# Designing an antibody Fv against bacterial thymidylate synthase

Target sequence: MQITHLLEYTSRTQLRQWLAENHQTAKECWVTVNRSKQPRTDCIPYVEAVEEALCFGWIDSTVKRLPDGRCAQRLSPRRKSSHWTDLNLQRCRSLAERGLMTEAGWQAMPE

Starting Fv, numbered sequentially along each chain: VH: QVQLVQSGAEVKKPGASVKVSCKASGYTFTKHSIHWVRQAPGQGLEWMGWIIPSNGAANFAQIFQGRVTLTRDTSISTAYMDLNRLKSDDTAVYYCARYFPSGSKYHLPAMDVWGAGTTVTVSS VL: DIQMTQSPSSLSASVGDRVTITCQASQDIGKFLNWYQQQPGKAPKLLIYDATSLQTGVPSRFSGSGSGTDFTFTISSLQPEDIGTYYCQQGYGHATFGGGTKLEIK

Modelled complex:
């Protein structure tokens, strides 16, 4: 799977804006994330990218390591029959309590 | 034209409940969330919550948890706000507003169409 | 909740003046910031969305700028019909409004 349209954002609000504009029409994106224990300022923490994806009914999948130590994280819309992990359900509930969930995220959640 | 028509003014006593309606027309009701915002006399705007008409999911400002219920009837394109255990400081104008959904290139979350407001007066 | 600090709380200006209103968010909200006008006795009206974008039918004398935590709303040449109260509102989390700016014409 090749990396397409790599989003080199440094804050979750940049990713959120991209998702707000594109989540209905795009089939995927790749975003630079930090998956290591060392803090970085040149990309988004992995958990924050997953949280933004869930807010719009998207999910993380394939990850590829970049030469500079960042990762390229693939995000894509959830399939209607996709499996929900307990961790992601808990994340969605937490996001809802924080006011971050969008209509698209709510519509993607199981009843 | 897109319109939100709200129910008429209400006068209530402390401890009572009120139900304000908001009838939508001119657009597909189930494609936009409805937000509720109130304004006490001489005060600013205070967000109360929103409802997704297609599935009935709702979310509320923390200060209204347990007192507010948001519902809708999709057969008549109408949203409802119920506020119970009314206090005198619940005296306000209550607005419904259509929320332009995420995923539009031209709009991030915004309340683009507002009802005219429903005055609720709570007095002993 | 994300707090919005709006200033000034009121101002008075003459027709033709440039008017500036500011909002500061308690955290980074990107460009998830809207501006509303409420004329006396009326419901609020959306003027600016996405921090900078003009709503359909809004005169070009209105503009918005900023991102992150600091936002500015400007009327380039004040008109008599611009009287009212102006509110910023963040759309990142649970919606919250600034305290409002009451604009009066001298």
């Amino acid at each position: 799977m090749q990396i397409t349209h790599l989003l080199e954002y440094t804050s979750r609000t940049q990713l959120r804006q991209w998702l707000a504009e594109n989540h209905q029409t795009a089939k995927e994106c790749w975003v630079t994330v930090n998956r290591s224990k060392q803090p970085r300022t040149d990309c988004i923490p992995y958990v924050e990218a997953v949280e933004e994806a869930l807010c719009f009914g998207w999910i993380d999948s394939t990850v590829k390591r970049l030469p500079d130590g960042r990762c390229a994280q693939r995000l894509s819309p959830r399939r209607k029959s996709s499996h929900w992990t307990d961790l992601n359900l808990q994340r969605c509930r937490s996001l809802a309590e924080r006011g971050l969930m969008t209509e698209a995220g709510w519509q993607a959640m199981p009843e | 034209q897109v319109q939100l028509v709200q129910s008429g003014a209400e006068v209530k006593k402390p401890g009572a409940s009120v139900k304000v309606s908001c009838k939508a027309s001119g657009y597909t009701f189930t494609k936009h969330s409805i937000h509720w915002v109130r304004q006490a006399p001489g005060q600013g705007l205070e967000w109360m919550g929103w409802i997704i008409p297609s599935n009935g999911a709702a979310n509320f400002a923390q200060i209204f948890q347990g007192r507010v219920t948001l519902t809708r009837d999709t057969s008549i394109s109408t949203a409802y706000m119920d506020l119970n255990r009314l206090k005198s400081d619940d005296t306000a104008v209550y607005y419904c507003a259509r929320y332009f959904p995420s995923g539009s290139k031209y709009h991030l979350p915004a309340m683009d169409v507002w009802g005219a407001g429903t005055t609720v007066t709570v007095s002993s | 909740d994300i707090q919005m600090t709006q200033s000034p709380s009121s101002l008075s200006a003459s027709v033709g003046d440039r008017v500036t209103i500011t909002c500061q968010a308690s955290q980074d909200i990107g460009k998830f910031l809207n501006w509303y006008q409420q004329q006396p006795g009326k419901a609020p009206k959306l003027l600016i969305y996405d921090a900078t974008s003009l709503q359909t039918g809004v005169p070009s004398r209105f503009s918005g700028s900023g991102s992150g935590t600091d936002f500015t709303f400007t009327i380039s040449s004040l008109q008599p019909e611009d009287i009212g109260t102006y509110y910023c509102q963040q759309g990142y989390g649970h919606a919250t409004f600034g305290g409002g700016t009451k604009l009066e014409i001298k």

All structures and effects here are computed, by comparing predicted interfaces, rather than measured.

## Round 1: VH L108V, VL I29L and VL Y92K

Problem: How do these changes compare with the starting design?

Solution: The variant scores far below it and has no reliable pose. Originally, VL Tyr92 packs against target Thr13, Arg16 and Leu100 and hydrogen-bonds to Glu52, VH Leu108 rests on target Gln17, and VL Ile29 grazes target Thr13. Lysine may be a poor substitute for a ring beside arginine. The start remains the running best.

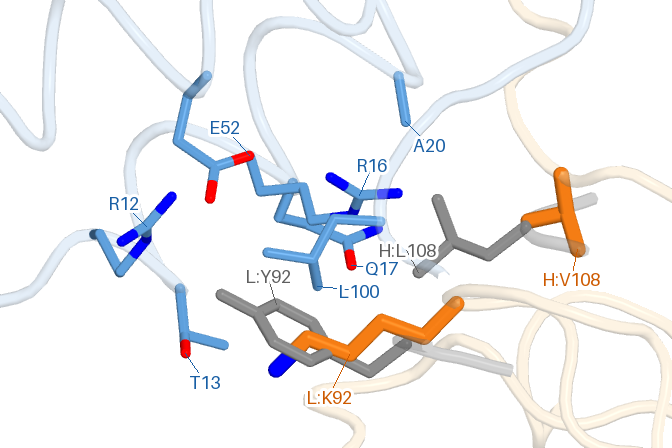
VL Y92K and VH L108V near target Thr13, Arg16 and Gln17, with old side chains gray, new ones orange and target residues blue. The close-ups each come from a single predicted structure, whose polar contacts are dashed; only those that persist from model to model count as bonds in the text.

## Round 2: VH N55S and VL H94F

Problem: What do a smaller polar residue and a nonpolar ring bring?

Solution: The predicted effect is positive, and both changes carry forward. VL His94 packs on target Gly99 and shares a backbone hydrogen bond with it. Phenylalanine loses that bond but covers target Glu97, Arg98 and Gly99, plausibly gaining from broader packing. VH Ser55 gives up a faint touch on target Gln107.

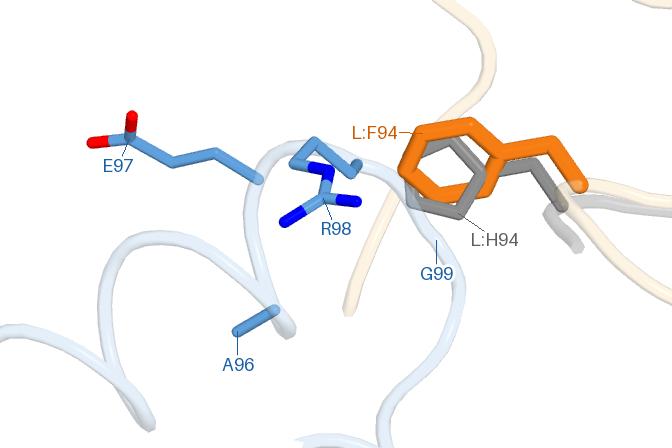
VL H94F beside target Glu97, Arg98 and Gly99.

## Round 3: VH H107S and VL G30S

Problem: How does serine fare at these two positions?

Solution: The pair is expected to reduce affinity and is dropped. VL Ser30 packs on target Thr13 and hydrogen-bonds to Gln17, but VH Ser107 lacks histidine's contact with target Ala20. VL Tyr92 also loses its bonds to target Arg12 and Glu52, so the losses may outweigh the gains.

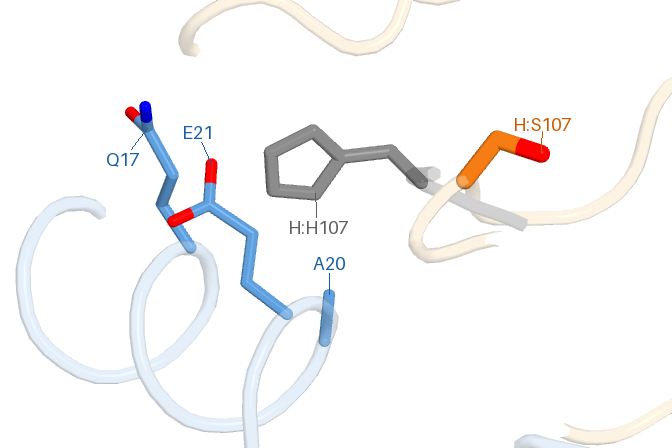
VH H107S near target Gln17, Ala20 and Glu21.

## Round 4: VH Y99D, VH P101Y and VH P109R

Problem: What follows from changing three CDR-H3 residues?

Solution: This design scores above the running best and replaces it. None of the old residues has a steady target contact. VH Arg109 now hydrogen-bonds to the backbone of target Gly99 and Met101, which may offset its closeness to the like-charged target Arg16. VH Tyr101 brushes target Gln24, VH Ser104 gains packing and a backbone hydrogen bond there, and VH Asp99 stays out of contact. No change earns the credit alone.

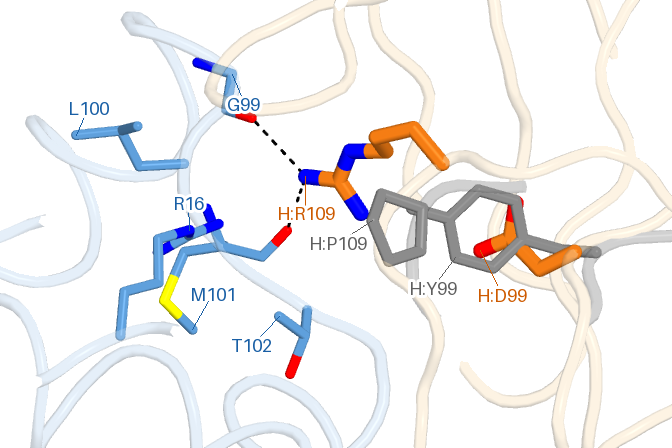
VH P109R and VH Y99D, with target Arg16, Gly99 and Met101.

## Round 5: VH S54D, VH S104A and VH R109T

Problem: What happens when three hydrogen-bonding residues are replaced?

Solution: The predicted effect is negative, so the running best stands. VH Thr109, probably too short, loses arginine's bonds to the target backbone. VH Ala104 only skims target Gln24. VH Asp54 loses serine's bond to target Glu103, a partner its charge would tend to repel.

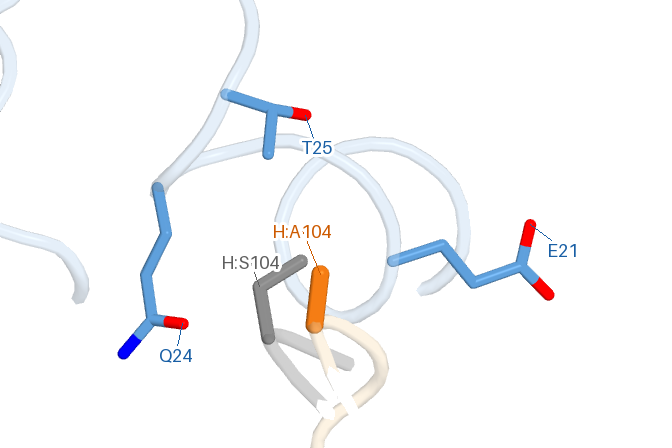
VH S104A near target Glu21, Gln24 and Thr25.

## Round 6: VH L108T, VH R109Q and VL Y92L

Problem: How do threonine, glutamine and leucine perform around target Arg16?

Solution: Affinity is expected to fall sharply, and none is kept. VH Thr108 loses leucine's packing on target Arg16, Ala20 and Phe56, and VH Gln109 makes none of arginine's bonds. VL Leu92 still packs on target Arg16 and Leu100 but, lacking a hydroxyl, loses the bonds to Arg12 and Glu52. Both packing and polar contacts seem to matter here.

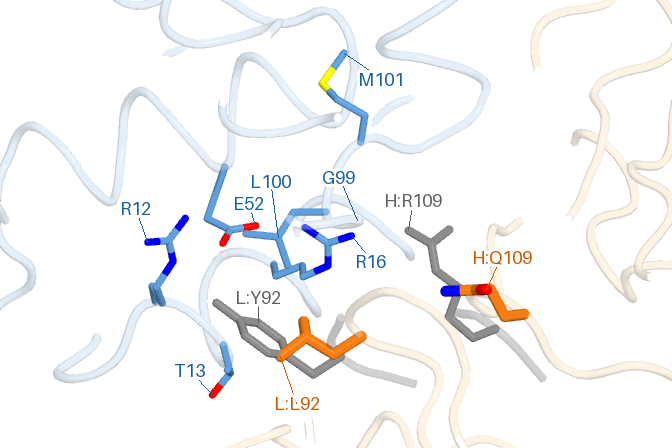
VL Y92L and VH R109Q among target Arg12, Arg16, Glu52, Gly99 and Met101.

## Round 7: VH K31H, VL F32N and VL F94Q

Problem: What is the effect of these three polar substitutions?

Solution: They score far below the running best and are discarded. VL Phe32 packs on target Arg16 and Gln17, and VL Phe94 on target Arg98 and Gly99. The amides merely graze these patches, suggesting that broad, flat rings fit better. VH His31 loses only a marginal contact with target Glu103.

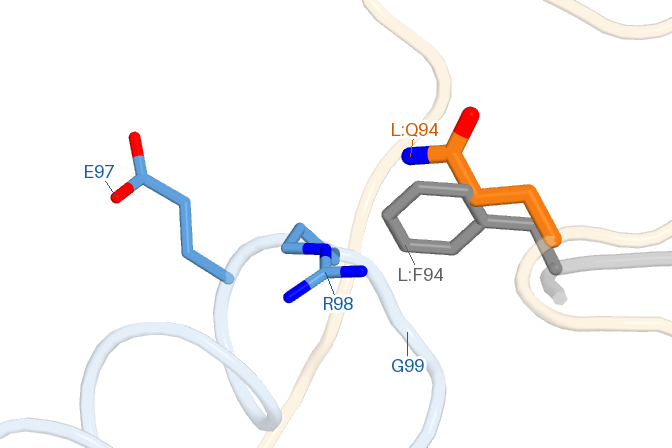
VL F94Q beside target Glu97, Arg98 and Gly99.

## Round 8: VH A58S, VH M111F and VL A95P

Problem: What do changes at positions without steady target contacts do?

Solution: Together they are expected to enhance affinity, giving a new running best. None engages the target directly. VL Phe94 regains packing on target Glu97, while VL Tyr92 loses its bond to target Glu52. These contacts do not clearly explain the gain, though proline might steady CDR-L3.

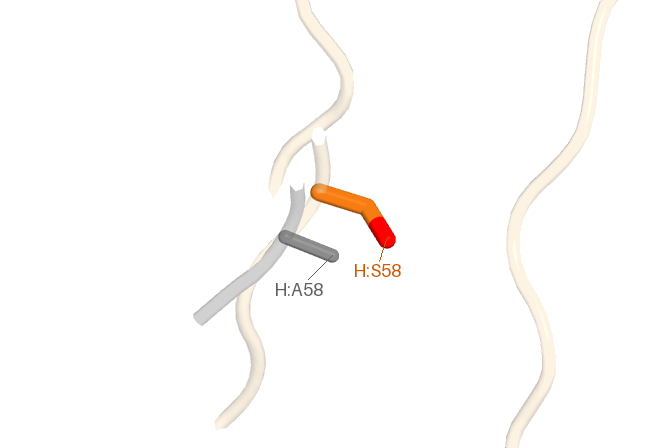
VH A58S, with no target residue close enough to draw.

## Round 9: VL G30Y, VL G93H and VL F94M

Problem: How does the light chain respond to two new rings and a methionine?

Solution: The predicted effect is strongly negative, with no dependable pose, and the changes are dropped. Beforehand, VL Gly30 lies lightly against target Thr13, and VL Gly93 against target Gly99 and Leu100. Bulky replacements may crowd these spots, while methionine removes the ring covering target Glu97 to Gly99.

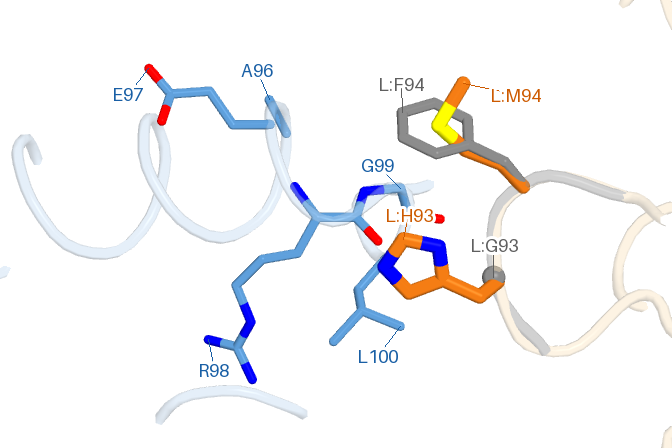
VL F94M and VL G93H, laid onto the earlier design's pose, near target Glu97 to Leu100.

## Round 10: VH Y106W, VL F32S and VL G93K

Problem: What comes of a larger ring, a serine and an added charge?

Solution: The variant scores far below the running best and is set aside. The pose shifts: VH Trp106 leaves tyrosine's place on target Ala20 and Thr102 for a patch including Cys92, Arg93 and Trp106. VL Lys93 forms a salt bridge with target Glu103, but VL Ser32 loses the packing on target Arg16 and Gln17. The new contacts apparently cannot replace the old.

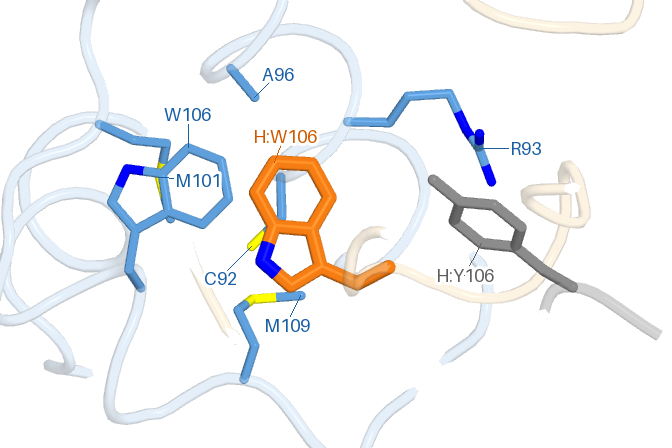
VH Y106W, with the old binder laid onto the new pose, near target Cys92, Arg93 and Trp106.

## Round 11: VH I34M, VH I52Y and VL G93T

Problem: How do methionine, tyrosine and threonine fare together?

Solution: The predicted effect is neutral, and the running best stays. VH Tyr52 keeps isoleucine's packing on target Glu103 and Trp106, adding Thr102 and a bond to the Met101 backbone. VL Thr93 packs on target Leu100, and VH Met34 stays off the target. Extra contacts need not improve a design.

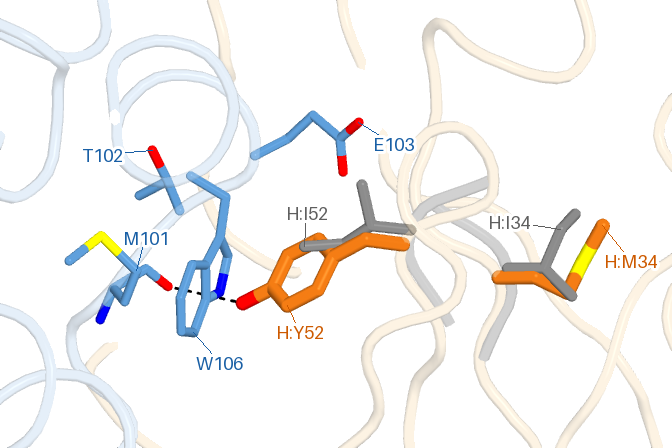
VH I52Y and VH I34M, with target Met101, Thr102, Glu103 and Trp106.

## Round 12: VH I34M and VL G93T

Problem: What does this pair do with VH Ile52 left in place?

Solution: It scores about level with the running best and is not adopted. VL Thr93 packs on target Gly99 and Leu100, which glycine only brushes, while VH Met34 again makes no steady contact. Comparison with round 11 suggests that VH I52Y makes little difference.

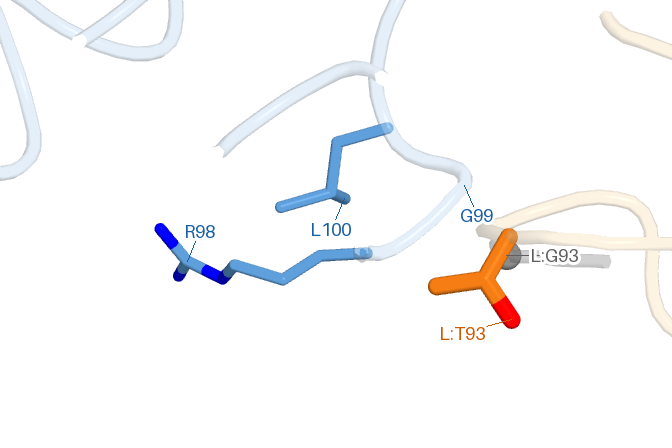
VL G93T beside target Arg98, Gly99 and Leu100.

## Round 13: VH S104Y, VL D28Y and VL G30T

Problem: What happens when three small residues grow?

Solution: A large drop in affinity is predicted, no convincing pose emerges, and the running best holds. The changes replace VH Ser104 on target Gln24, VL Asp28, which hydrogen-bonds to target Ser11, and VL Gly30 beside target Thr13. Crowding is a possible cause.

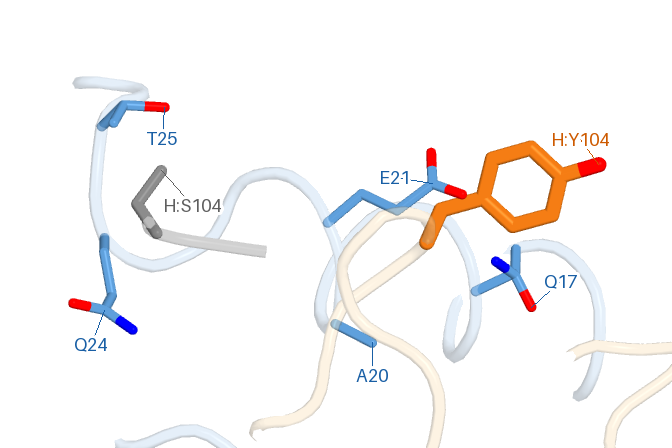
VH S104Y, laid onto the earlier design's pose, near target Glu21, Gln24 and Thr25.

## Round 14: VH S54G and VL G93T

Problem: What results from removing one hydroxyl and adding another?

Solution: Expected affinity is essentially unchanged, so neither is kept. VH Gly54 loses serine's bond, here to target Gln107, and VL Thr93 again packs on target Leu100. Since threonine also appears in the other neutral rounds, the serine's bond seems dispensable.

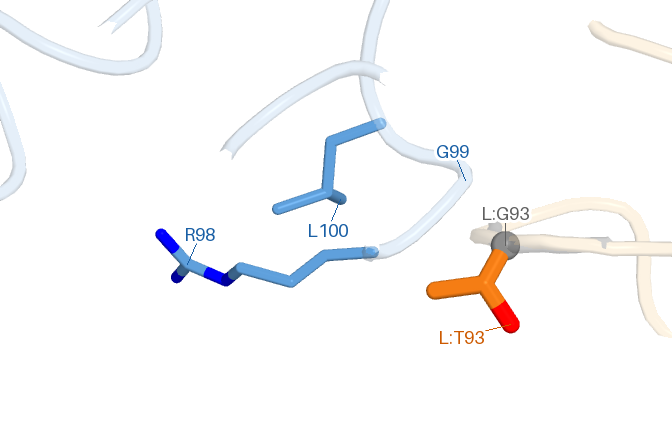
VL G93T near target Gly99 and Leu100.

## The overall best design

The round 8 design scores far above the start, with a confidently predicted interface. It carries VH N55S, A58S, Y99D, P101Y, P109R and M111F, plus VL H94F and A95P.

Final sequence: VH: QVQLVQSGAEVKKPGASVKVSCKASGYTFTKHSIHWVRQAPGQGLEWMGWIIPSSGASNFAQIFQGRVTLTRDTSISTAYMDLNRLKSDDTAVYYCARDFYSGSKYHLRAFDVWGAGTTVTVSS VL: DIQMTQSPSSLSASVGDRVTITCQASQDIGKFLNWYQQQPGKAPKLLIYDATSLQTGVPSRFSGSGSGTDFTFTISSLQPEDIGTYYCQQGYGFPTFGGGTKLEIK

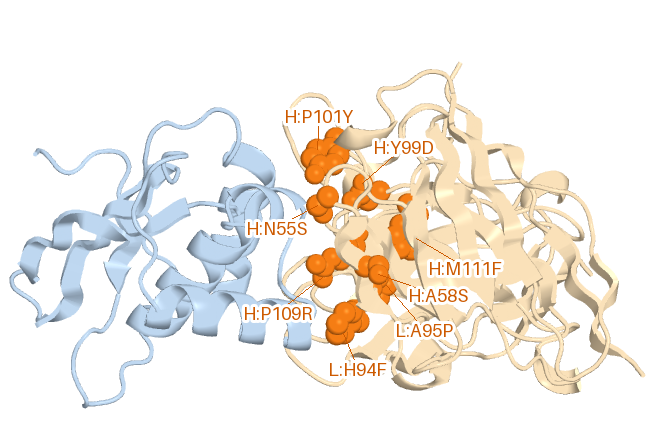
The final complex, with the target pale blue, the binder pale orange and side chains that differ from the start as orange spheres.

## What this target wants

Because changes come in groups, preferences at single positions are inferences. Around target Arg16, the predictions favor tyrosine at VL 92, phenylalanine at VL 32 and leucine at VH 108. Along target Glu97 to Met101, they favor phenylalanine at VL 94 for packing and arginine at VH 109 for reaching the backbone. VH Tyr106 on target Ala20, VH Ser104 on target Gln24, VL Asp28 on target Ser11 and VH Ile52 on target Glu103 and Trp106 extend the interface.

The predictions tolerate tyrosine at VH 52, glycine at VH 54 and threonine at VL 93. They argue against replacing the light chain's contact rings with nonaromatic residues, shortening VH Leu108 or Arg109, replacing VL Gly30, and putting bulky side chains at VL 28, VL 93 or VH 104.